# Fitting a minibinder to a helical site on a Phyllosticta protein

The site poses a mixed chemical problem: aromatic and aliphatic side chains lie among lysines, arginines and glutamates, so a binder must cover greasy surface without stranding polar groups. The target is a heterokaryon incompatibility protein-domain-containing protein from Phyllosticta, and the binder is a three-helix design of 69 residues. Every structure and outcome here is computed, and none is measured.

Target sequence: MALLNQFPYEDLETPSTIRLIKLEKRKINGLLVCDVHYREQTRATYTALSYCWGDDTEIRQIYLRRRPGGRLYLFPVHDSLGRFLDWAWNQRICSTWIWTDKICLDQSDRQEKQQQIPRMGDIFRNAEKVLAWLDMTKREGECLTPILDFENFFRGHKWKRCLKFNKLPQEMQSAVKQFSRLAYWRRVWVVQECAVAKKIVFVIGNKQASFEKVETGVS

Starting binder: MSASMRAFLQLLFLVFSVYVKENGFDDAAAALEAIADDVEADDDGDDEDIARRFYRQFLRVLRRWIRRR

Each variant is made from the current lead, the best design so far. Residues cited with numbers up to 69 are the binder's, and all higher numbers are the target's.

## Helix 1 and the polar rim

The first variant has alanine in place of Gln10, lysine in place of Glu22 and glutamine in place of Leu62. Gln10 touches the target's Phe150, Trp159 and Leu163 and hydrogen-bonds to the Trp159 backbone. Glu22 forms a salt bridge with Arg181, and Leu62 rests on Val191. With these edits, the binder is predicted to bind less tightly. Ala10 meets Phe150 and Phe154 without the hydrogen bond, Lys22 puts a positive charge beside Arg181, and Gln62 only grazes Val188. Charge repulsion may contribute, but no edit is isolated.

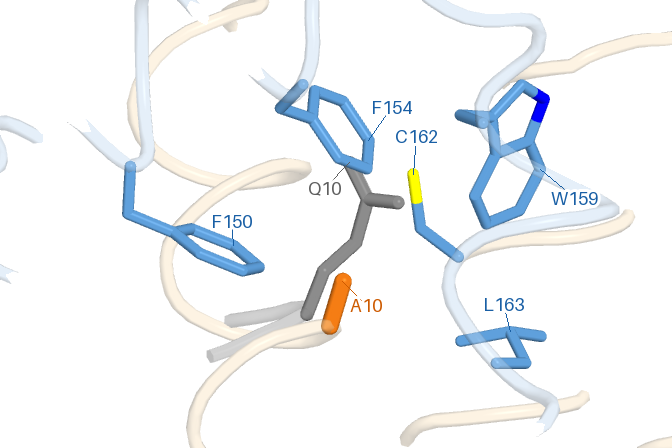
Alanine in place of Gln10 near target Phe150, Phe154 and Trp159, with the old side chain gray, the new one orange and target residues blue. Only one of the repeated predictions is pictured each time, with dashes for its possible hydrogen bonds; the text counts only contacts that most of the models share.

Next comes arginine in place of Met5, which has no consistent target contact. The edit seems to leave predicted affinity intact. Arg5 reaches Val214 and Glu215, but these contacts apparently add little.

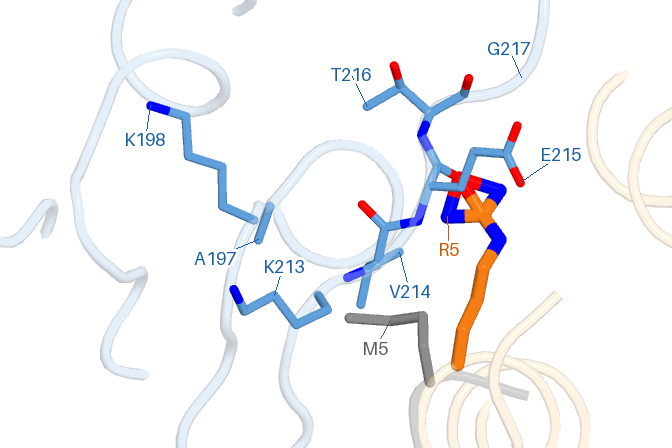
Arginine in place of Met5, near target Lys213, Val214 and Glu215.

Another variant puts isoleucine in place of both Ala3 and Leu12, and asparagine in place of Glu22. Ala3 brushes Glu151, Leu12 nestles against Trp185, Val191 and Cys194, and Glu22 pairs with Arg181. Modelled binding worsens. Ile3 still only brushes Glu151, Ile12 trades Val191 and Cys194 for Phe202, and Asn22 loses the salt bridge. Both variants that remove Glu22 fare worse, which suggests that the bridge matters, though each carries other edits.

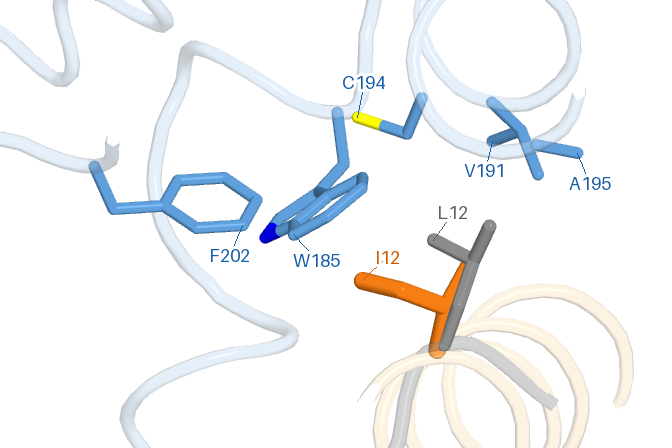
Isoleucine in place of Leu12, near target Trp185, Val191, Cys194 and Phe202.

Along the rim, a variant has lysine in place of Glu33, glutamate in place of Asp43 and valine in place of Ile66. Glu33 and Asp43 form salt bridges with Lys164 and Lys160 respectively, while Ile66 touches Val188 and Gln192. Introducing these edits keeps the computed affinity about level. Both bridges vanish, and Val66 lies against Val188 and Trp189. The bridges may be dispensable because the binder's Asp37, Glu40 and Asp42 still engage those lysines.

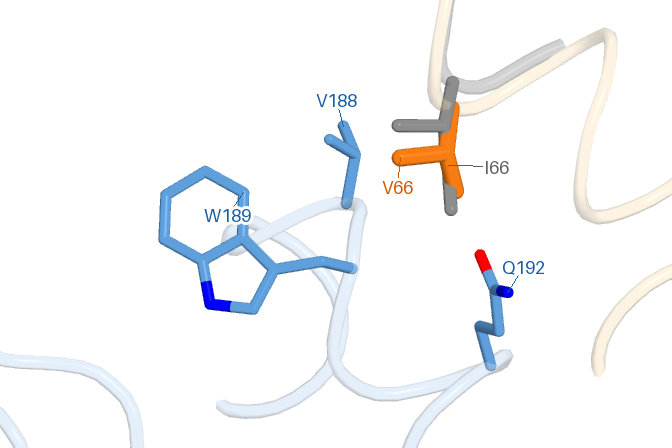
Valine in place of Ile66, near target Val188, Trp189 and Gln192.

## The hydrophobic center and its edges

Midway along helix 1, tryptophan goes in place of Val15, which sits against Phe179, Ser180 and Trp185. In the model, this renders the binder far less sticky toward the target. Trp15 keeps the aromatic neighbors but loses Ser180, and the binder's Leu14 leaves Cys162. The indole is probably too bulky to let the helix seat closely.

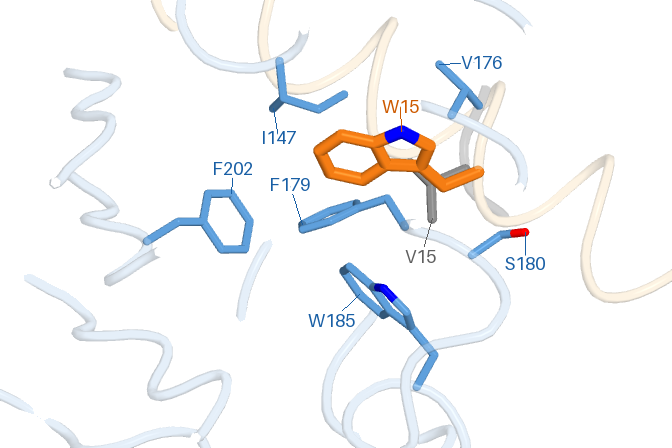
Tryptophan in place of Val15, near target Phe179, Ser180 and Trp185.

On helix 3, the edit is serine in place of Ile66, the neighbor of Val188 and Gln192. The complex is expected to form about as readily. Ser66 hydrogen-bonds to Gln192, perhaps offsetting the lost nonpolar contact.

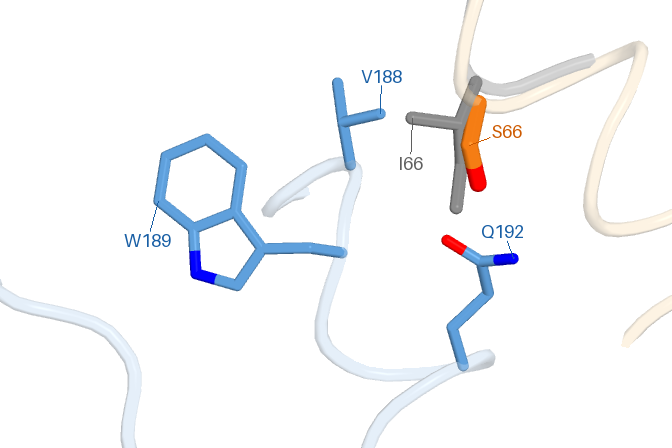
Serine in place of Ile66, near target Val188, Trp189 and Gln192.

The next variant has isoleucine in place of Leu11, which lies among Ile147, Phe150, Phe179 and Phe211. With this edit, the binder is predicted to bind far less tightly. Ile11 retains only Ile147 and Phe150, Leu14 loses Phe150 and Cys162, and Ser4 loses its hydrogen bond to the Glu212 backbone. The two side chains are isomers, so shape is the likely cause: isoleucine branches closer to the backbone and may unsettle the helix's fit.

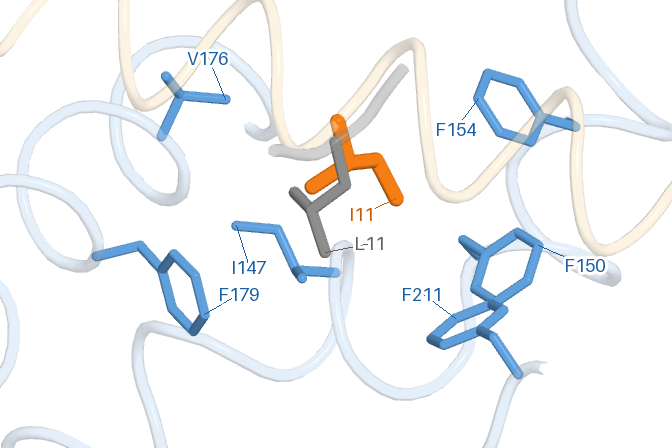
Isoleucine in place of Leu11, near target Ile147, Phe150, Phe179 and Phe211.

A further variant combines leucine in place of Ala7, serine in place of Asp43 and methionine in place of Arg63. Ala7 touches Glu151, Asp43 pairs with Lys160, and Arg63 has no regular target partner. Together they seem to leave predicted affinity intact. Leu7 adds Phe150 and Phe154, the Ser43 backbone hydrogen-bonds to Lys160, and Met63 meets Gln192. Asp47 takes over the Lys160 salt bridge, while Gln10 loses its bond to Trp159, so gains and losses may cancel.

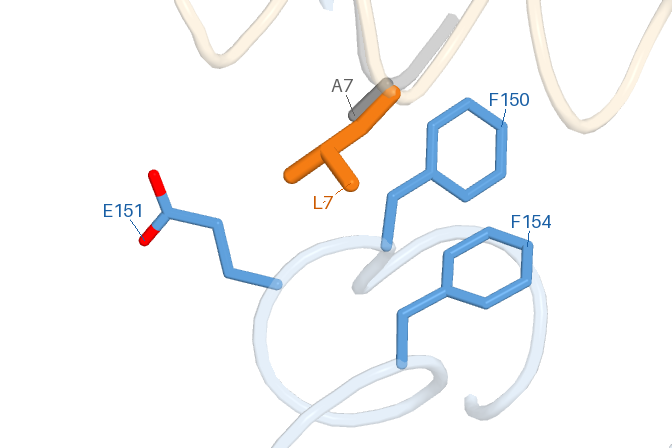
Leucine in place of Ala7, near target Phe150, Glu151 and Phe154.

Valine in place of Ala7 alters the same neighbor of Glu151, this time alone. Modelled binding holds. Val7 adds Phe150, suggesting room for a larger side chain but little reward. The starting design is still the current lead.

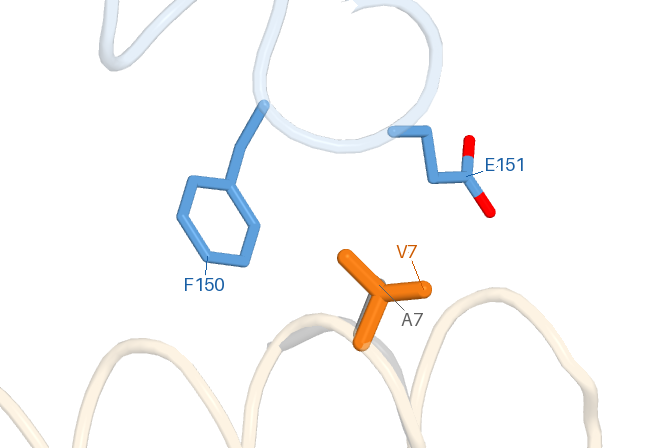
Valine in place of Ala7, near target Phe150 and Glu151.

## The surface around Val191 and Cys194

Here arginine goes in place of Phe8, whose ring lies against Cys194, Ile200, Phe202 and Phe211. Introducing it raises the computed affinity, and this variant becomes the current lead. Arg8 still touches Ile200 and Phe211, and it hydrogen-bonds to the backbone of Cys194, Ala197, Lys198 and Phe211. Its aliphatic stem probably stands in for the ring, while its guanidinium satisfies carbonyls left free where a target helix ends.

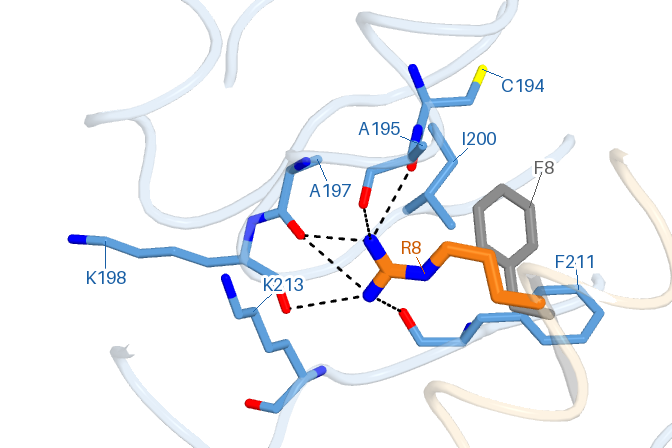
Arginine in place of Phe8, near target Cys194, Ala197, Lys198, Ile200 and Phe211.

The following variant has phenylalanine in place of Arg8, arginine in place of Glu33 and glutamine in place of Tyr55. Arg8 makes those backbone bonds, Glu33 pairs with Lys164, and Tyr55 skims Ala195. In the model, the binder is about as sticky as before, so the current lead keeps Arg8. Phe8 recovers its old contacts, and neither Arg33 nor Gln55 settles on the target. Undoing Arg8 might be expected to cost something. The other edits may compensate, but the contacts do not show how.

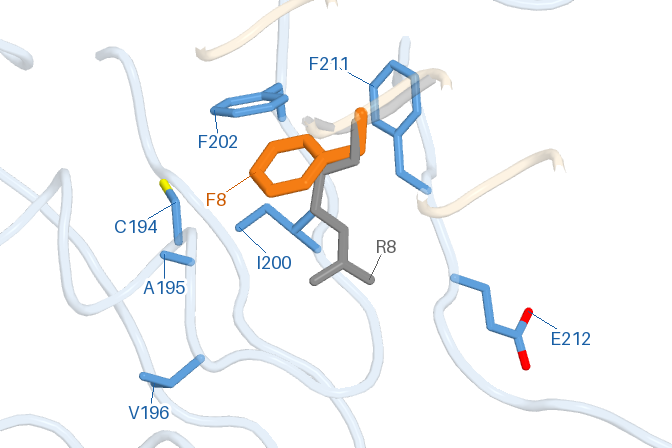
Phenylalanine in place of Arg8, near target Cys194, Ile200, Phe202 and Phe211.

Nearby, asparagine goes in place of Leu62, which in the current lead touches Val191 and Gln192. The complex is expected to form more readily, and the edit is carried forward. Asn62 keeps Val191 and hydrogen-bonds to Gln192. On helix 1, Phe16 picks up Val191, and Tyr19 picks up Trp185 and Arg186. A short amide plausibly suits this partly polar spot and lets its neighbors settle. The longer glutamine made no such bond earlier, though it came with other edits.

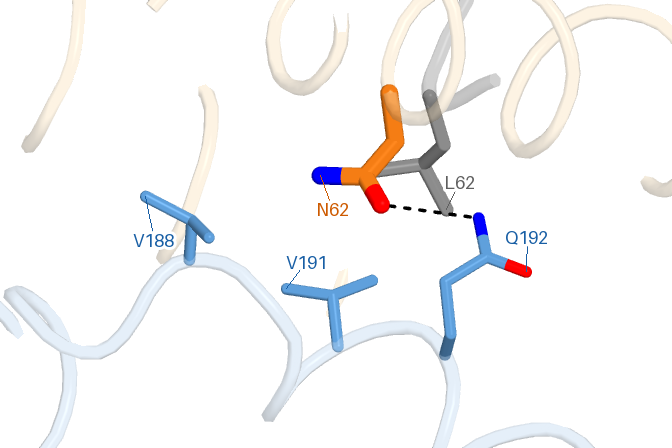
Asparagine in place of Leu62, near target Val188, Val191 and Gln192.

## The early turns of helix 1

Glutamine in place of Met5 changes a residue that now leans on Lys213. With this edit, the binder is predicted to bind less tightly. Gln5 touches Glu212 and Val214 and hydrogen-bonds to the Lys213 backbone, but Ser4 loses Glu151, Gln10 loses Leu163 and Leu12 loses Cys194. The new contacts may shift the helix at the expense of more central ones.

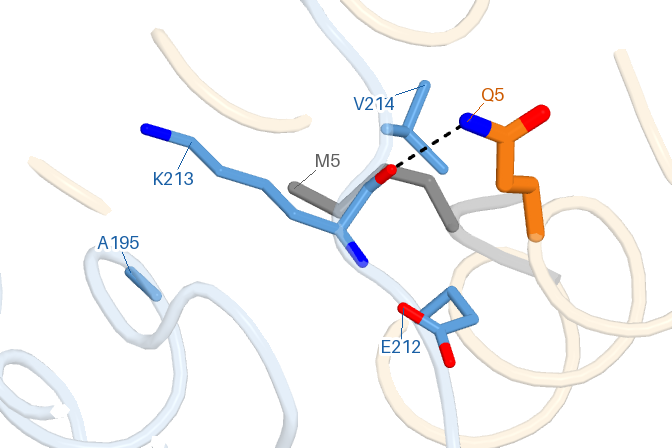
Glutamine in place of Met5, near target Glu212, Lys213 and Val214.

Another variant has valine in place of Phe13, which touches Leu163. This seems to diminish predicted affinity. Val13 still reaches Leu163, so its own contacts do not explain the result. Leu12 loses Ala195 and Tyr19 loses Arg186, hinting that the ring helps position the helix.

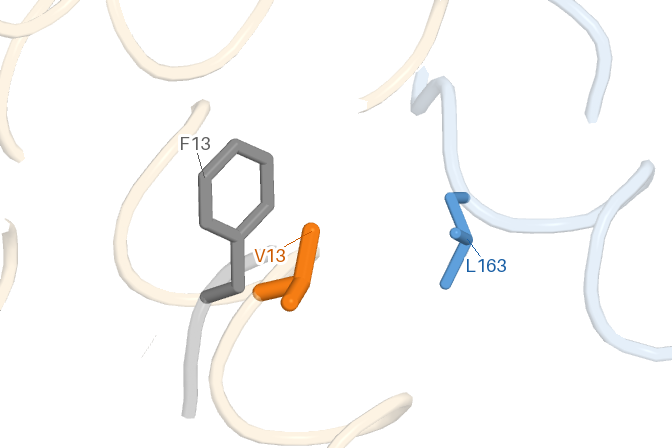
Valine in place of Phe13, beside target Leu163.

The next variant carries arginine in place of Ala3, leucine in place of Arg6 and valine in place of Gln10. Ala3 grazes Glu151, Arg6 lies on Trp159, and Gln10 touches Phe150, Trp159 and Leu163 while bonding to the Trp159 backbone. Modelled binding improves, and the edits join the current lead. All the new side chains meet Phe154. Arg3 also hydrogen-bonds to the His157 backbone, Leu6 keeps Trp159, and Val10 touches Cys162 and Leu163. Covering Phe154 probably outweighs the lost hydrogen bonds, although no single edit can take the credit.

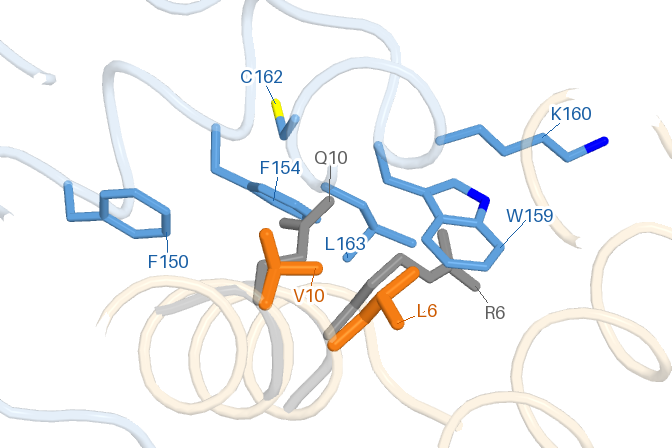
Valine in place of Gln10 and leucine in place of Arg6, near target Phe154, Trp159, Cys162 and Leu163.

## The interface as a whole

The best design overall carries Arg3, Leu6, Arg8, Val10 and Asn62. It is predicted to bind far better than the start, and its interface is modelled with confidence.

Final binder: MSRSMLARLVLLFLVFSVYVKENGFDDAAAALEAIADDVEADDDGDDEDIARRFYRQFLRVNRRWIRRR

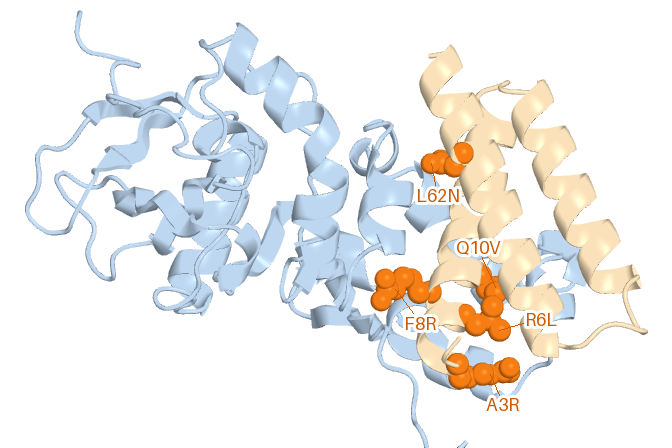
The whole final complex, with the target pale blue, the binder pale orange and side chains that differ from the start as orange spheres.

The predictions favor a binder anchored by a closely fitted nonpolar face on helix 1, with leucine at position 11, a compact valine at 15 and phenylalanine at 13. Leu12, Leu14 and Val18 extend that face, though none is tested alone. Nonpolar side chains at 6 and 10, together with arginine at 3, are favored as a group around the target's Phe154.

Polar side chains are favored at particular spots where they add hydrogen bonds while keeping nonpolar contact. Asparagine at 62 does this beside Gln192, and arginine at 8 does it against the target backbone, although phenylalanine does as well there in one combination. Positions 7, 33, 43 and 66 tolerate the changes tried, while an acid at 22 is probably worth keeping opposite Arg181. The predictions disfavor glutamine at 5 and valine at 13, and most strongly tryptophan's bulk at 15 and isoleucine's branching at 11.